The target is a DUF2141 domain-containing protein from Pseudomonadota.

Target sequence: MKRSLLILLIAVASDVWAGDLKLNIHGSGMSGKNLYVAVHSIAADFPTRDDKAIKSVIVAKGDVIEHVIQNVPAGEYAVAVFADMNGNGALDSNFVGIPNEPVGVSRDAKGRFGPPKFADAAFKVGDGVTALSIELK

Starting binder sequence: SNEAEQEMIKMGMYGMVQILLELKEKGIAEKEVNKIMKEAEKFMKKYRKNGGKVDEEIMREFLEVMKKFLELMKKILQ

Predicted complex (target, then binder):
Amino acid sequence: MKRSLLILLIAVASDVWAGDLKLNIHGSGMSGKNLYVAVHSIAADFPTRDDKAIKSVIVAKGDVIEHVIQNVPAGEYAVAVFADMNGNGALDSNFVGIPNEPVGVSRDAKGRFGPPKFADAAFKVGDGVTALSIELK
Amino acid sequence: SNEAEQEMIKMGMYGMVQILLELKEKGIAEKEVNKIMKEAEKFMKKYRKNGGKVDEEIMREFLEVMKKFLELMKKILQ
């Protein structure tokens, strides 16, 4: 078998190692606001640098939102979500960097002297459906 | 070592303000919380104006804010 055919077969088979990510996002007073979702695979970027994250923007239609991200490559991830309450497209923070808008991360991880850590928020995506709930506070 | 001092200031200020915001939400010691919060903001502006460098004056002022915060916590917890 030619090496080109083997490479093609490997490329086609890569889709078998992906799954859907189902997010149940809960909050208050979010109707009509944009929810910014970032699915991080790089620990050093979590939770604030989303350049390389899988990103979504959702218009909230109530206080409980289901969002499905299809075909997420199998791997380890942490999710960050914020509600953009003033419409500026960015997470507003105070003078020490504590968010001023509702935020949440996977596994409801919390930091003690800073933002939550990737390791505390991390979960695995396989080839099935991965579901989690995120509370925005 | 200056990096360690910068990290201590960042972590200390973040942790202190986090607690002060919780106290404010619960209506506990609101007058003193607001006073310390204002001093913390003033300190952070000065620290950033100093380029994030930790000299003797910056360290002294950081410790002064932390001392006021710790005295407040002592009063609340007695």

Every structure and outcome described here comes from computation, not from measurement.

Binder residue Q18, in helix 1, only grazes the target's I98 and G111. What does Q18L do?

Prediction: Binding is predicted to strengthen, and this candidate becomes the current lead. L18 rests against I98, and binder Y14 gains contact with target R112. Leucine probably suits the hydrophobic side chain of I98 better than a polar amide does.

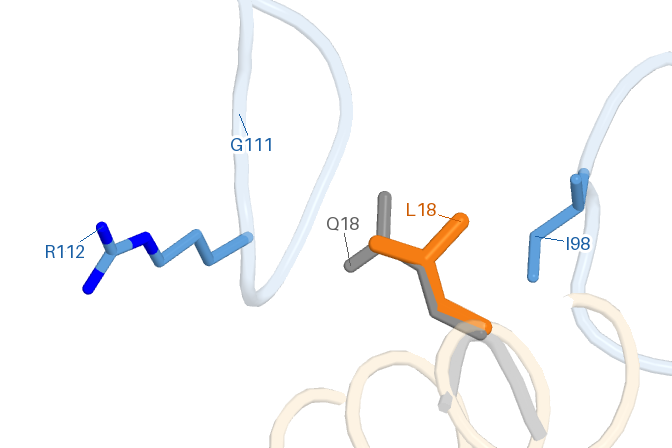
Q18L near target I98, G111 and R112, with the old side chain gray, the new one orange and target residues blue. In every panel, a dashed line is a polar contact in that particular model; a bond that most other predictions lack is treated as absent in the text.

In helix 2 of the binder, A40 lies against target F95. How does A40S compare with the current lead?

Prediction: Predicted binding is about the same, so the change is not kept. S40 still touches F95. Serine is only a little larger than alanine, which likely lets it fit despite its hydroxyl.

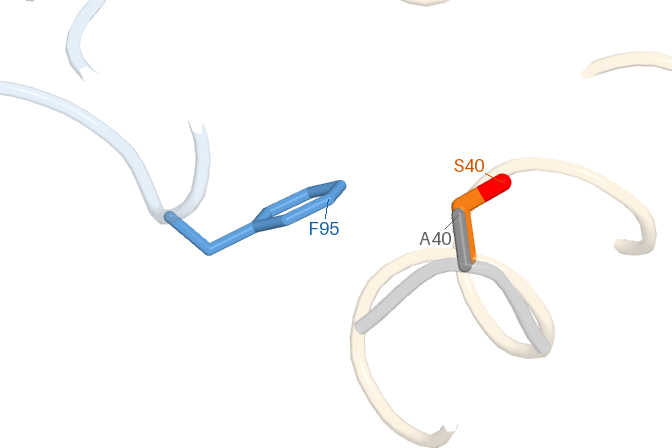
A40S beside target F95.

What if the same binder alanine, next to target F95, becomes tyrosine in A40Y?

Prediction: This change is predicted to weaken binding greatly, and the lead stands. The candidate has no reliable bound pose, so its contacts are unknown. A plausible reason is that the tyrosine ring claims space F95 needs.

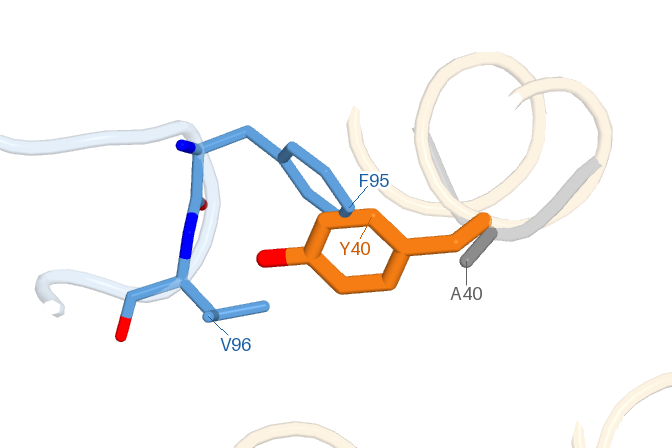
A40Y laid onto the earlier design's pose, with target F95 and V96.

Y14, in the binder's helix 1, contacts the target loop residues I98, R112, F113 and G114. What follows from Y14W?

Prediction: There is little difference in predicted binding, and tyrosine stays. W14 keeps I98, F113 and G114, loses R112, and adds G97 and P115. Like tyrosine, tryptophan is a large aromatic with a polar group, and it seems able to bridge the same two stretches of the target.

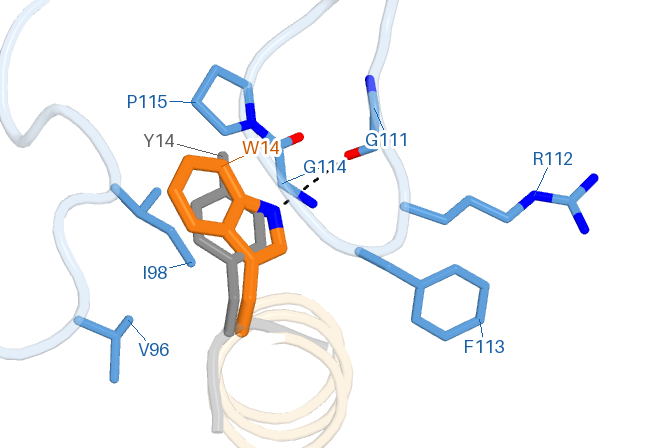
Y14W among target V96, I98 and G111 through P115.

Binder M37, about a turn from A40 in helix 2, also leans on target F95. How does M37A fare?

Prediction: Predicted binding is much weaker, and the lead keeps its methionine. No dependable pose emerges. Alanine is probably too short to cover the F95 ring from this position.

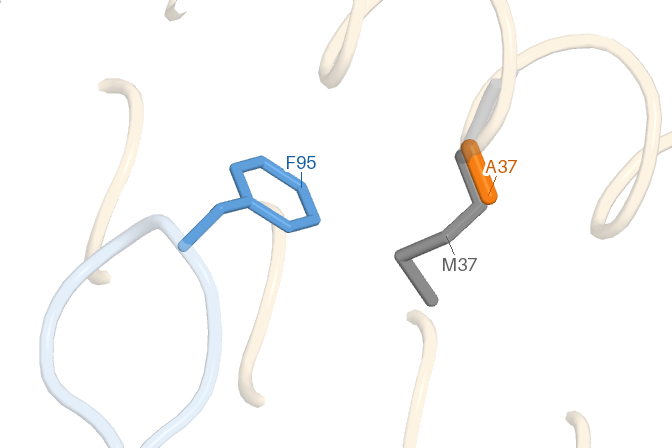
M37A laid onto the earlier design's pose, with target F95.

Suppose M37F puts an aromatic ring in place of that binder methionine against target F95. What happens?

Prediction: The candidate is roughly level with the current lead in predicted binding and does not replace it. F37 maintains the contact with F95. This suggests that the position needs hydrophobic bulk, which either a flexible chain or a ring can supply.

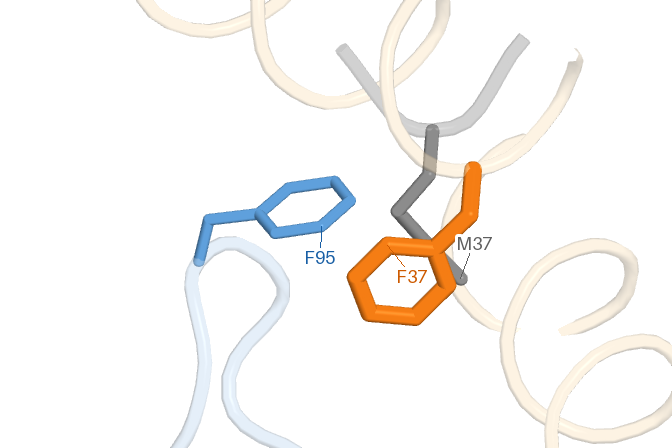
M37F beside target F95.

Y14Q swaps the binder tyrosine that touches target I98, R112, F113 and G114 for glutamine. What is the effect?

Prediction: Binding is predicted to weaken sharply, so Y14 remains. The complex has no trustworthy pose. Glutamine offers polar atoms but no broad, flat face, and it likely cannot spread across these loop residues as tyrosine does.

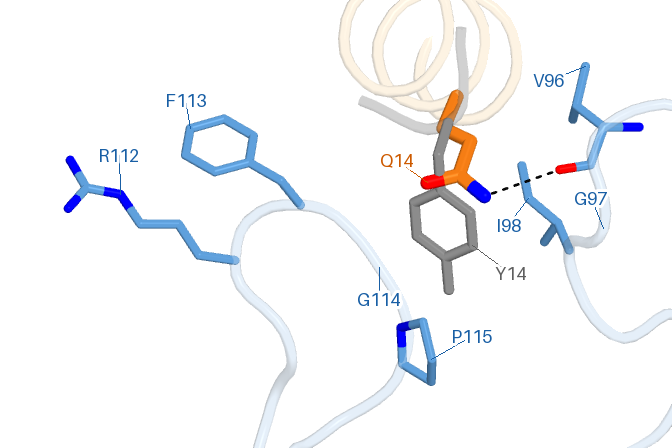
Y14Q with target V96 through I98 and R112 through P115.

Farther along helix 1, binder L21 sits against target I98. Where does L21F leave the design?

Prediction: Predicted binding is weaker, and the change is dropped. F21 still touches I98 and also reaches target N94, so an added contact need not be a gain. The rigid ring may fit I98 less well than leucine does, and polar N94 may offer it little in return.

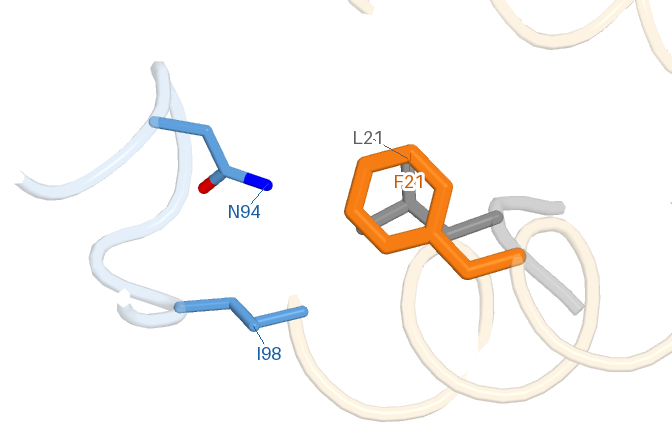
L21F near target N94 and I98.

A40K replaces the binder alanine facing target F95 with lysine. What comes of it?

Prediction: Much weaker binding is predicted, and A40 stays. No reliable pose is found. Since serine is tolerated while tyrosine and lysine are not, size is the likely limit here, and a charge beside a hydrophobic ring may add to the cost.

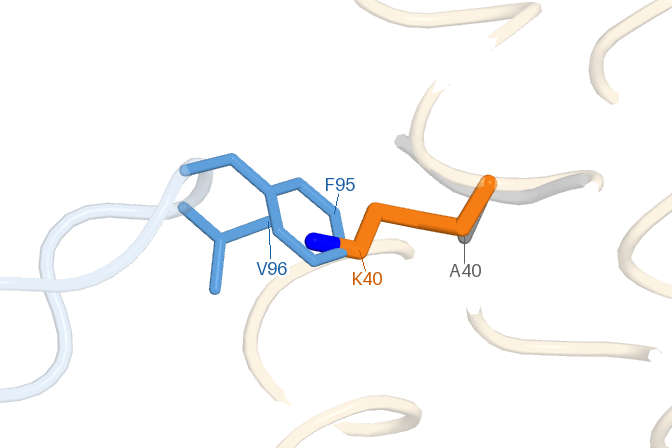
A40K laid onto the earlier design's pose, with target F95 and V96.

Y14F removes just the hydroxyl from the binder tyrosine that meets target I98, R112, F113 and G114. How does this candidate compare?

Prediction: Its predicted binding is far weaker, and the lead is unchanged. F14 retains I98, F113 and G114 but loses R112, while binder M37 comes away from target F95. Tryptophan also loses R112 without such a penalty, so that contact alone does not explain the result. The extra reach or polar group shared by tyrosine and tryptophan may help seat the binder, though no hydrogen bond is identified here.

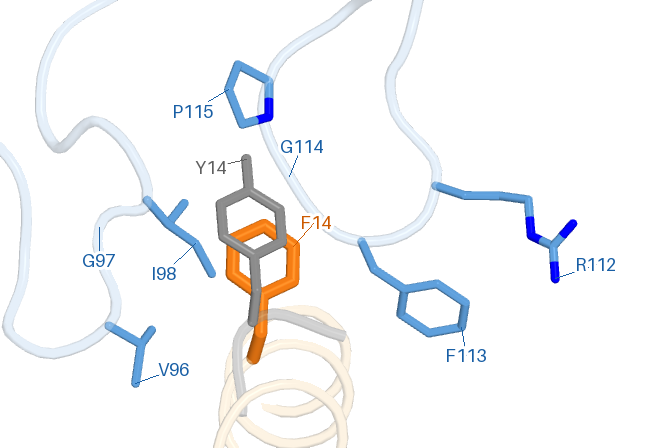
Y14F with target V96 through I98 and R112 through P115.

What happens when L21A shortens the binder leucine resting on target I98?

Prediction: The change is predicted to weaken binding and is not carried forward. A21 makes no consistent contact with the target. With both alanine and phenylalanine falling behind, leucine appears well matched in size and shape to the space beside I98.

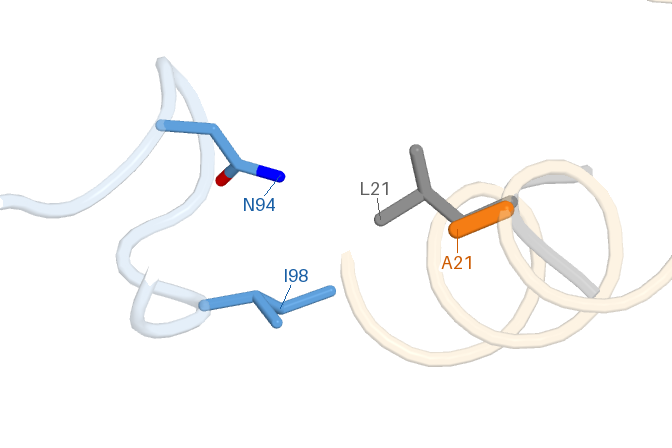
L21A near target N94 and I98.

M37G takes away the binder side chain at position 37, which lies against target F95. What is the result?

Prediction: Predicted binding is far weaker, so M37 is retained. As with alanine, there is no dependable pose. Losing hydrophobic cover for F95 probably accounts for both results, and glycine may also loosen helix 2.

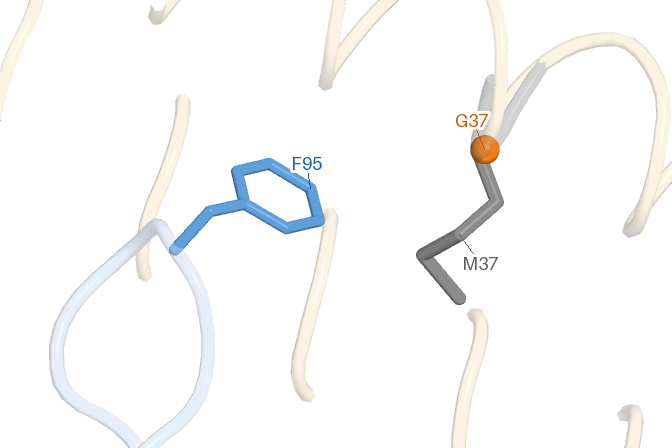
M37G laid onto the earlier design's pose, with target F95.

With Y14V, a small branched residue replaces the binder ring touching target I98, R112, F113 and G114. How does it do?

Prediction: Binding is predicted to weaken greatly, and the lead holds. V14 reaches only F113, and binder M37 again loses target F95. Valine seems too short to span the site, and the loss in helix 2 suggests that position 14 helps set how the whole binder sits.

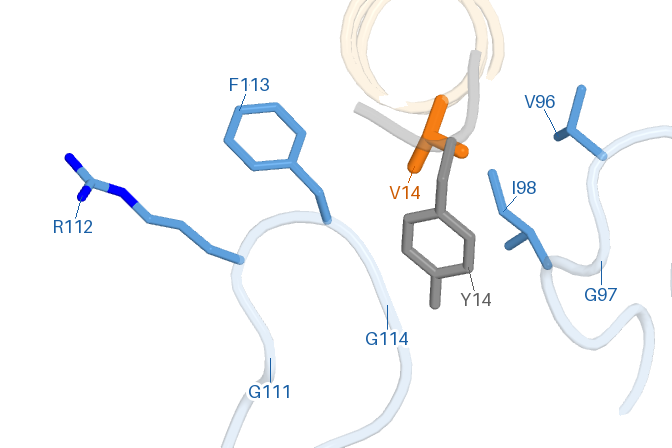
Y14V with target V96 through I98 and G111 through G114.

Binder M11, a turn before Y14 in helix 1, contacts target F113. What does M11R bring?

Prediction: Predicted binding is stronger, and this candidate, carrying Q18L and M11R, becomes the current lead. R11 touches the same residue, F113, so the contacts alone do not explain the gain. Arginine may lay its long chain along the ring and offer its positive group for a cation–π interaction.

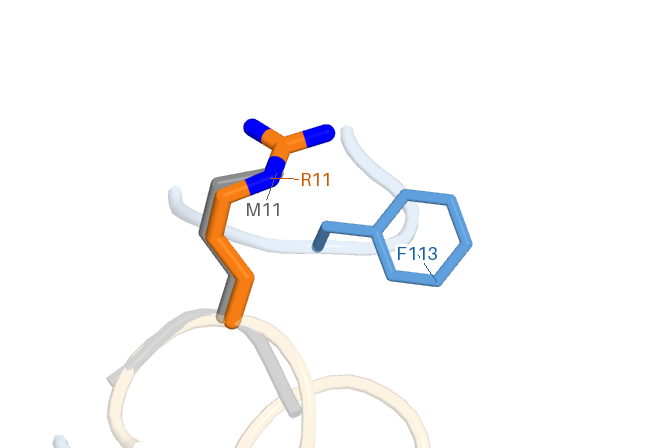
M11R beside target F113.

G15, in the binder's helix 1, makes only slight contact with target R112 and F113. How does G15R affect the current lead?

Prediction: It is predicted to weaken binding by a wide margin and is set aside. R15 presses on F113 and brings its positive charge close to that of R112. Two contacts present in the lead disappear: binder Y14 with target P115, and binder L18 with target R112. Added bulk probably disturbs the loop's fit, with charge repulsion as a possible further cost.

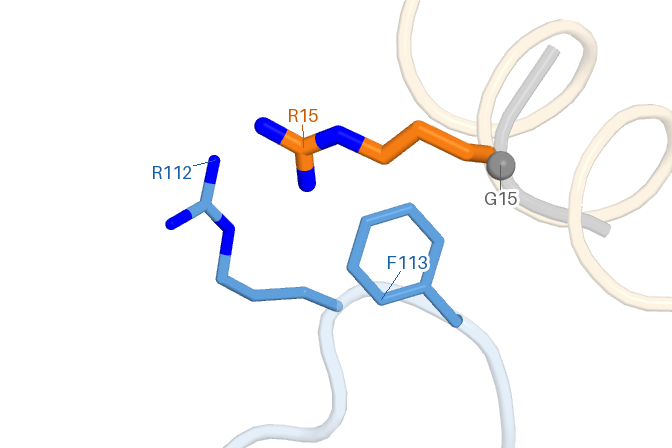
G15R near target R112 and F113.

The current lead has R11 against target F113. What if R11V puts valine there?

Prediction: Predicted binding is much weaker, and arginine stays. V11 still touches F113, but binder Y14 and L18 both lose target R112. A short side chain may hold this loop in a less favorable position, and valine is also a poor helix former.

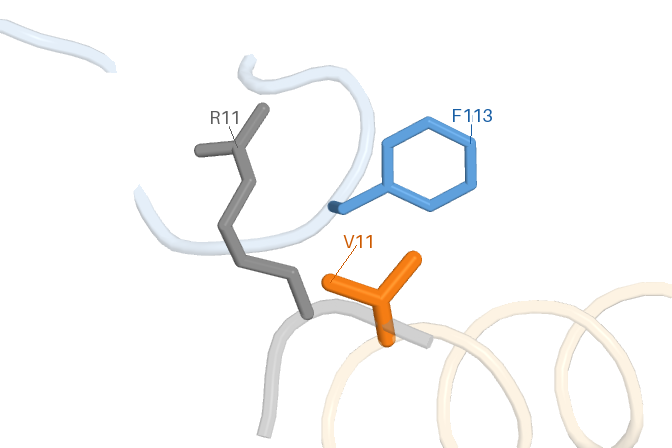
R11V beside target F113.

R48, in the binder's helix 2, forms a hydrogen bond with the backbone of target F95. What is the effect of R48K?

Prediction: Predicted binding is essentially unchanged, and the lead keeps R48. K48 makes a hydrogen bond to the backbone of the same residue. Both side chains are long and end in a donor group, which appears to be enough here.

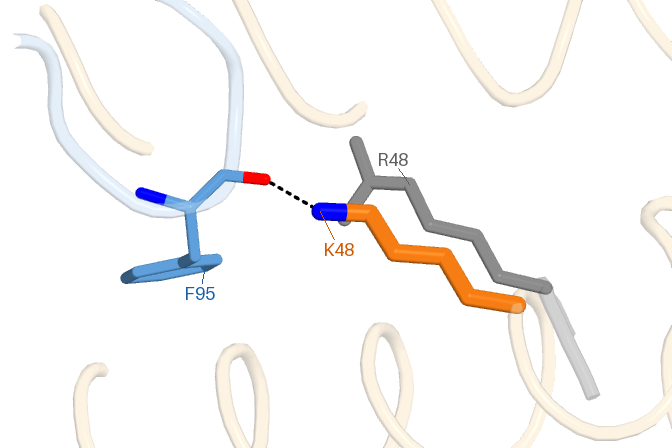
R48K beside target F95.

G15Q places glutamine at the binder glycine that just brushes target R112 and F113. How does this candidate fare?

Prediction: Far weaker binding is predicted, so G15 remains. Q15 contacts F113, while binder Y14 loses target R112. Because neutral glutamine also does poorly, charge cannot be the whole explanation at this position. Glycine likely leaves room for the loop to lie close to helix 1.

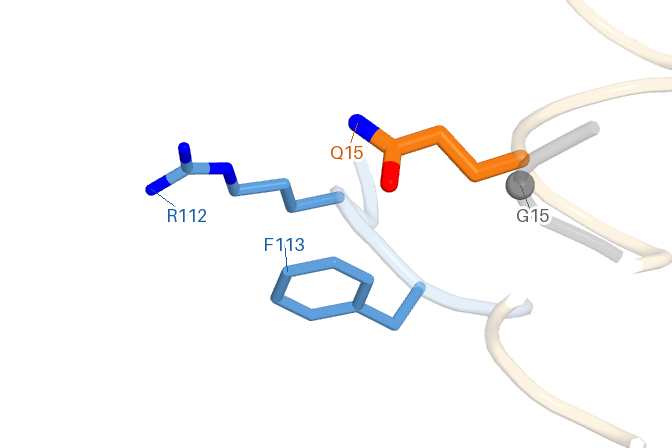
G15Q near target R112 and F113.

R11H exchanges the binder arginine on target F113 for histidine. What is the outcome?

Prediction: The change is predicted to weaken binding, though less than valine does, and it is not kept. H11 stays on F113, but binder Y14 loses target R112. Histidine is shorter and mostly uncharged at neutral pH, so it may lack the reach and charge that seem to suit this ring.

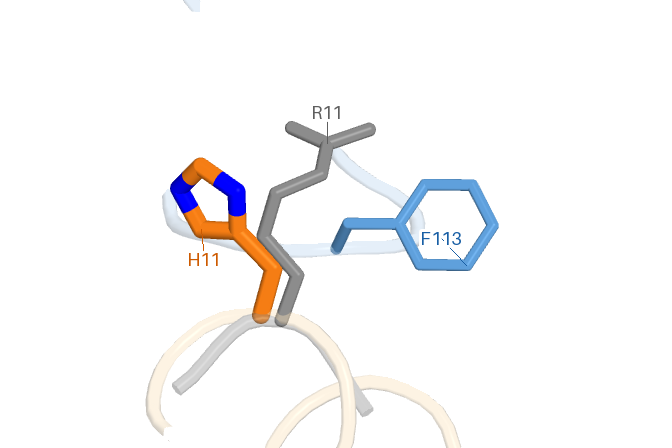
R11H beside target F113.

The best design overall carries Q18L and M11R. Its predicted binding is much stronger than that of the starting binder, and its interface is modelled with confidence.

Final binder sequence: SNEAEQEMIKRGMYGMVLILLELKEKGIAEKEVNKIMKEAEKFMKKYRKNGGKVDEEIMREFLEVMKKFLELMKKILQ

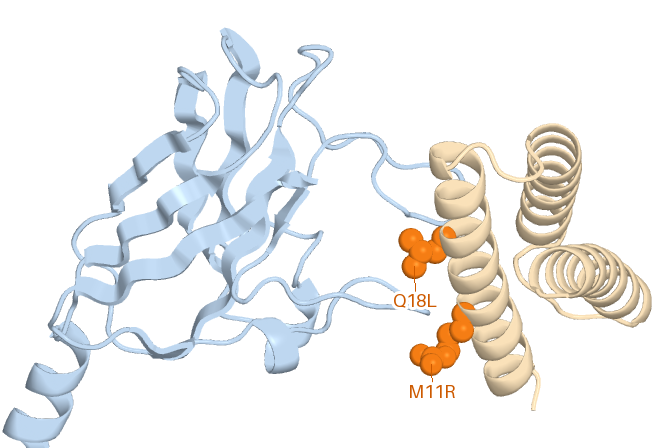
The whole final complex, with the target pale blue, the binder pale orange and the side chains that differ from the start as orange spheres.

The predictions favor a binder that grips two stretches of target loop, one around F95 and I98 and the other from R112 to P115. Binder position 14 bridges them and does best with a large aromatic bearing a polar group, either tyrosine or tryptophan. Leucines at 18 and 21 suit target I98, while binder V17 touches target F95, V96 and I98. Arginine is the preferred residue at 11, against target F113, and glycine at 15 appears to give that loop room.

On helix 2, the predictions favor surrounding target F95 with a bulky hydrophobic residue at 37, a small one at 40, and arginine or lysine at 48 to bond to its backbone. Binder E41 and M44 also touch F95 but, like V17, are untested. The choices to avoid are valine or histidine at 11; phenylalanine, glutamine or valine at 14; long side chains at 15; alanine or phenylalanine at 21; very small residues at 37; and large ones at 40.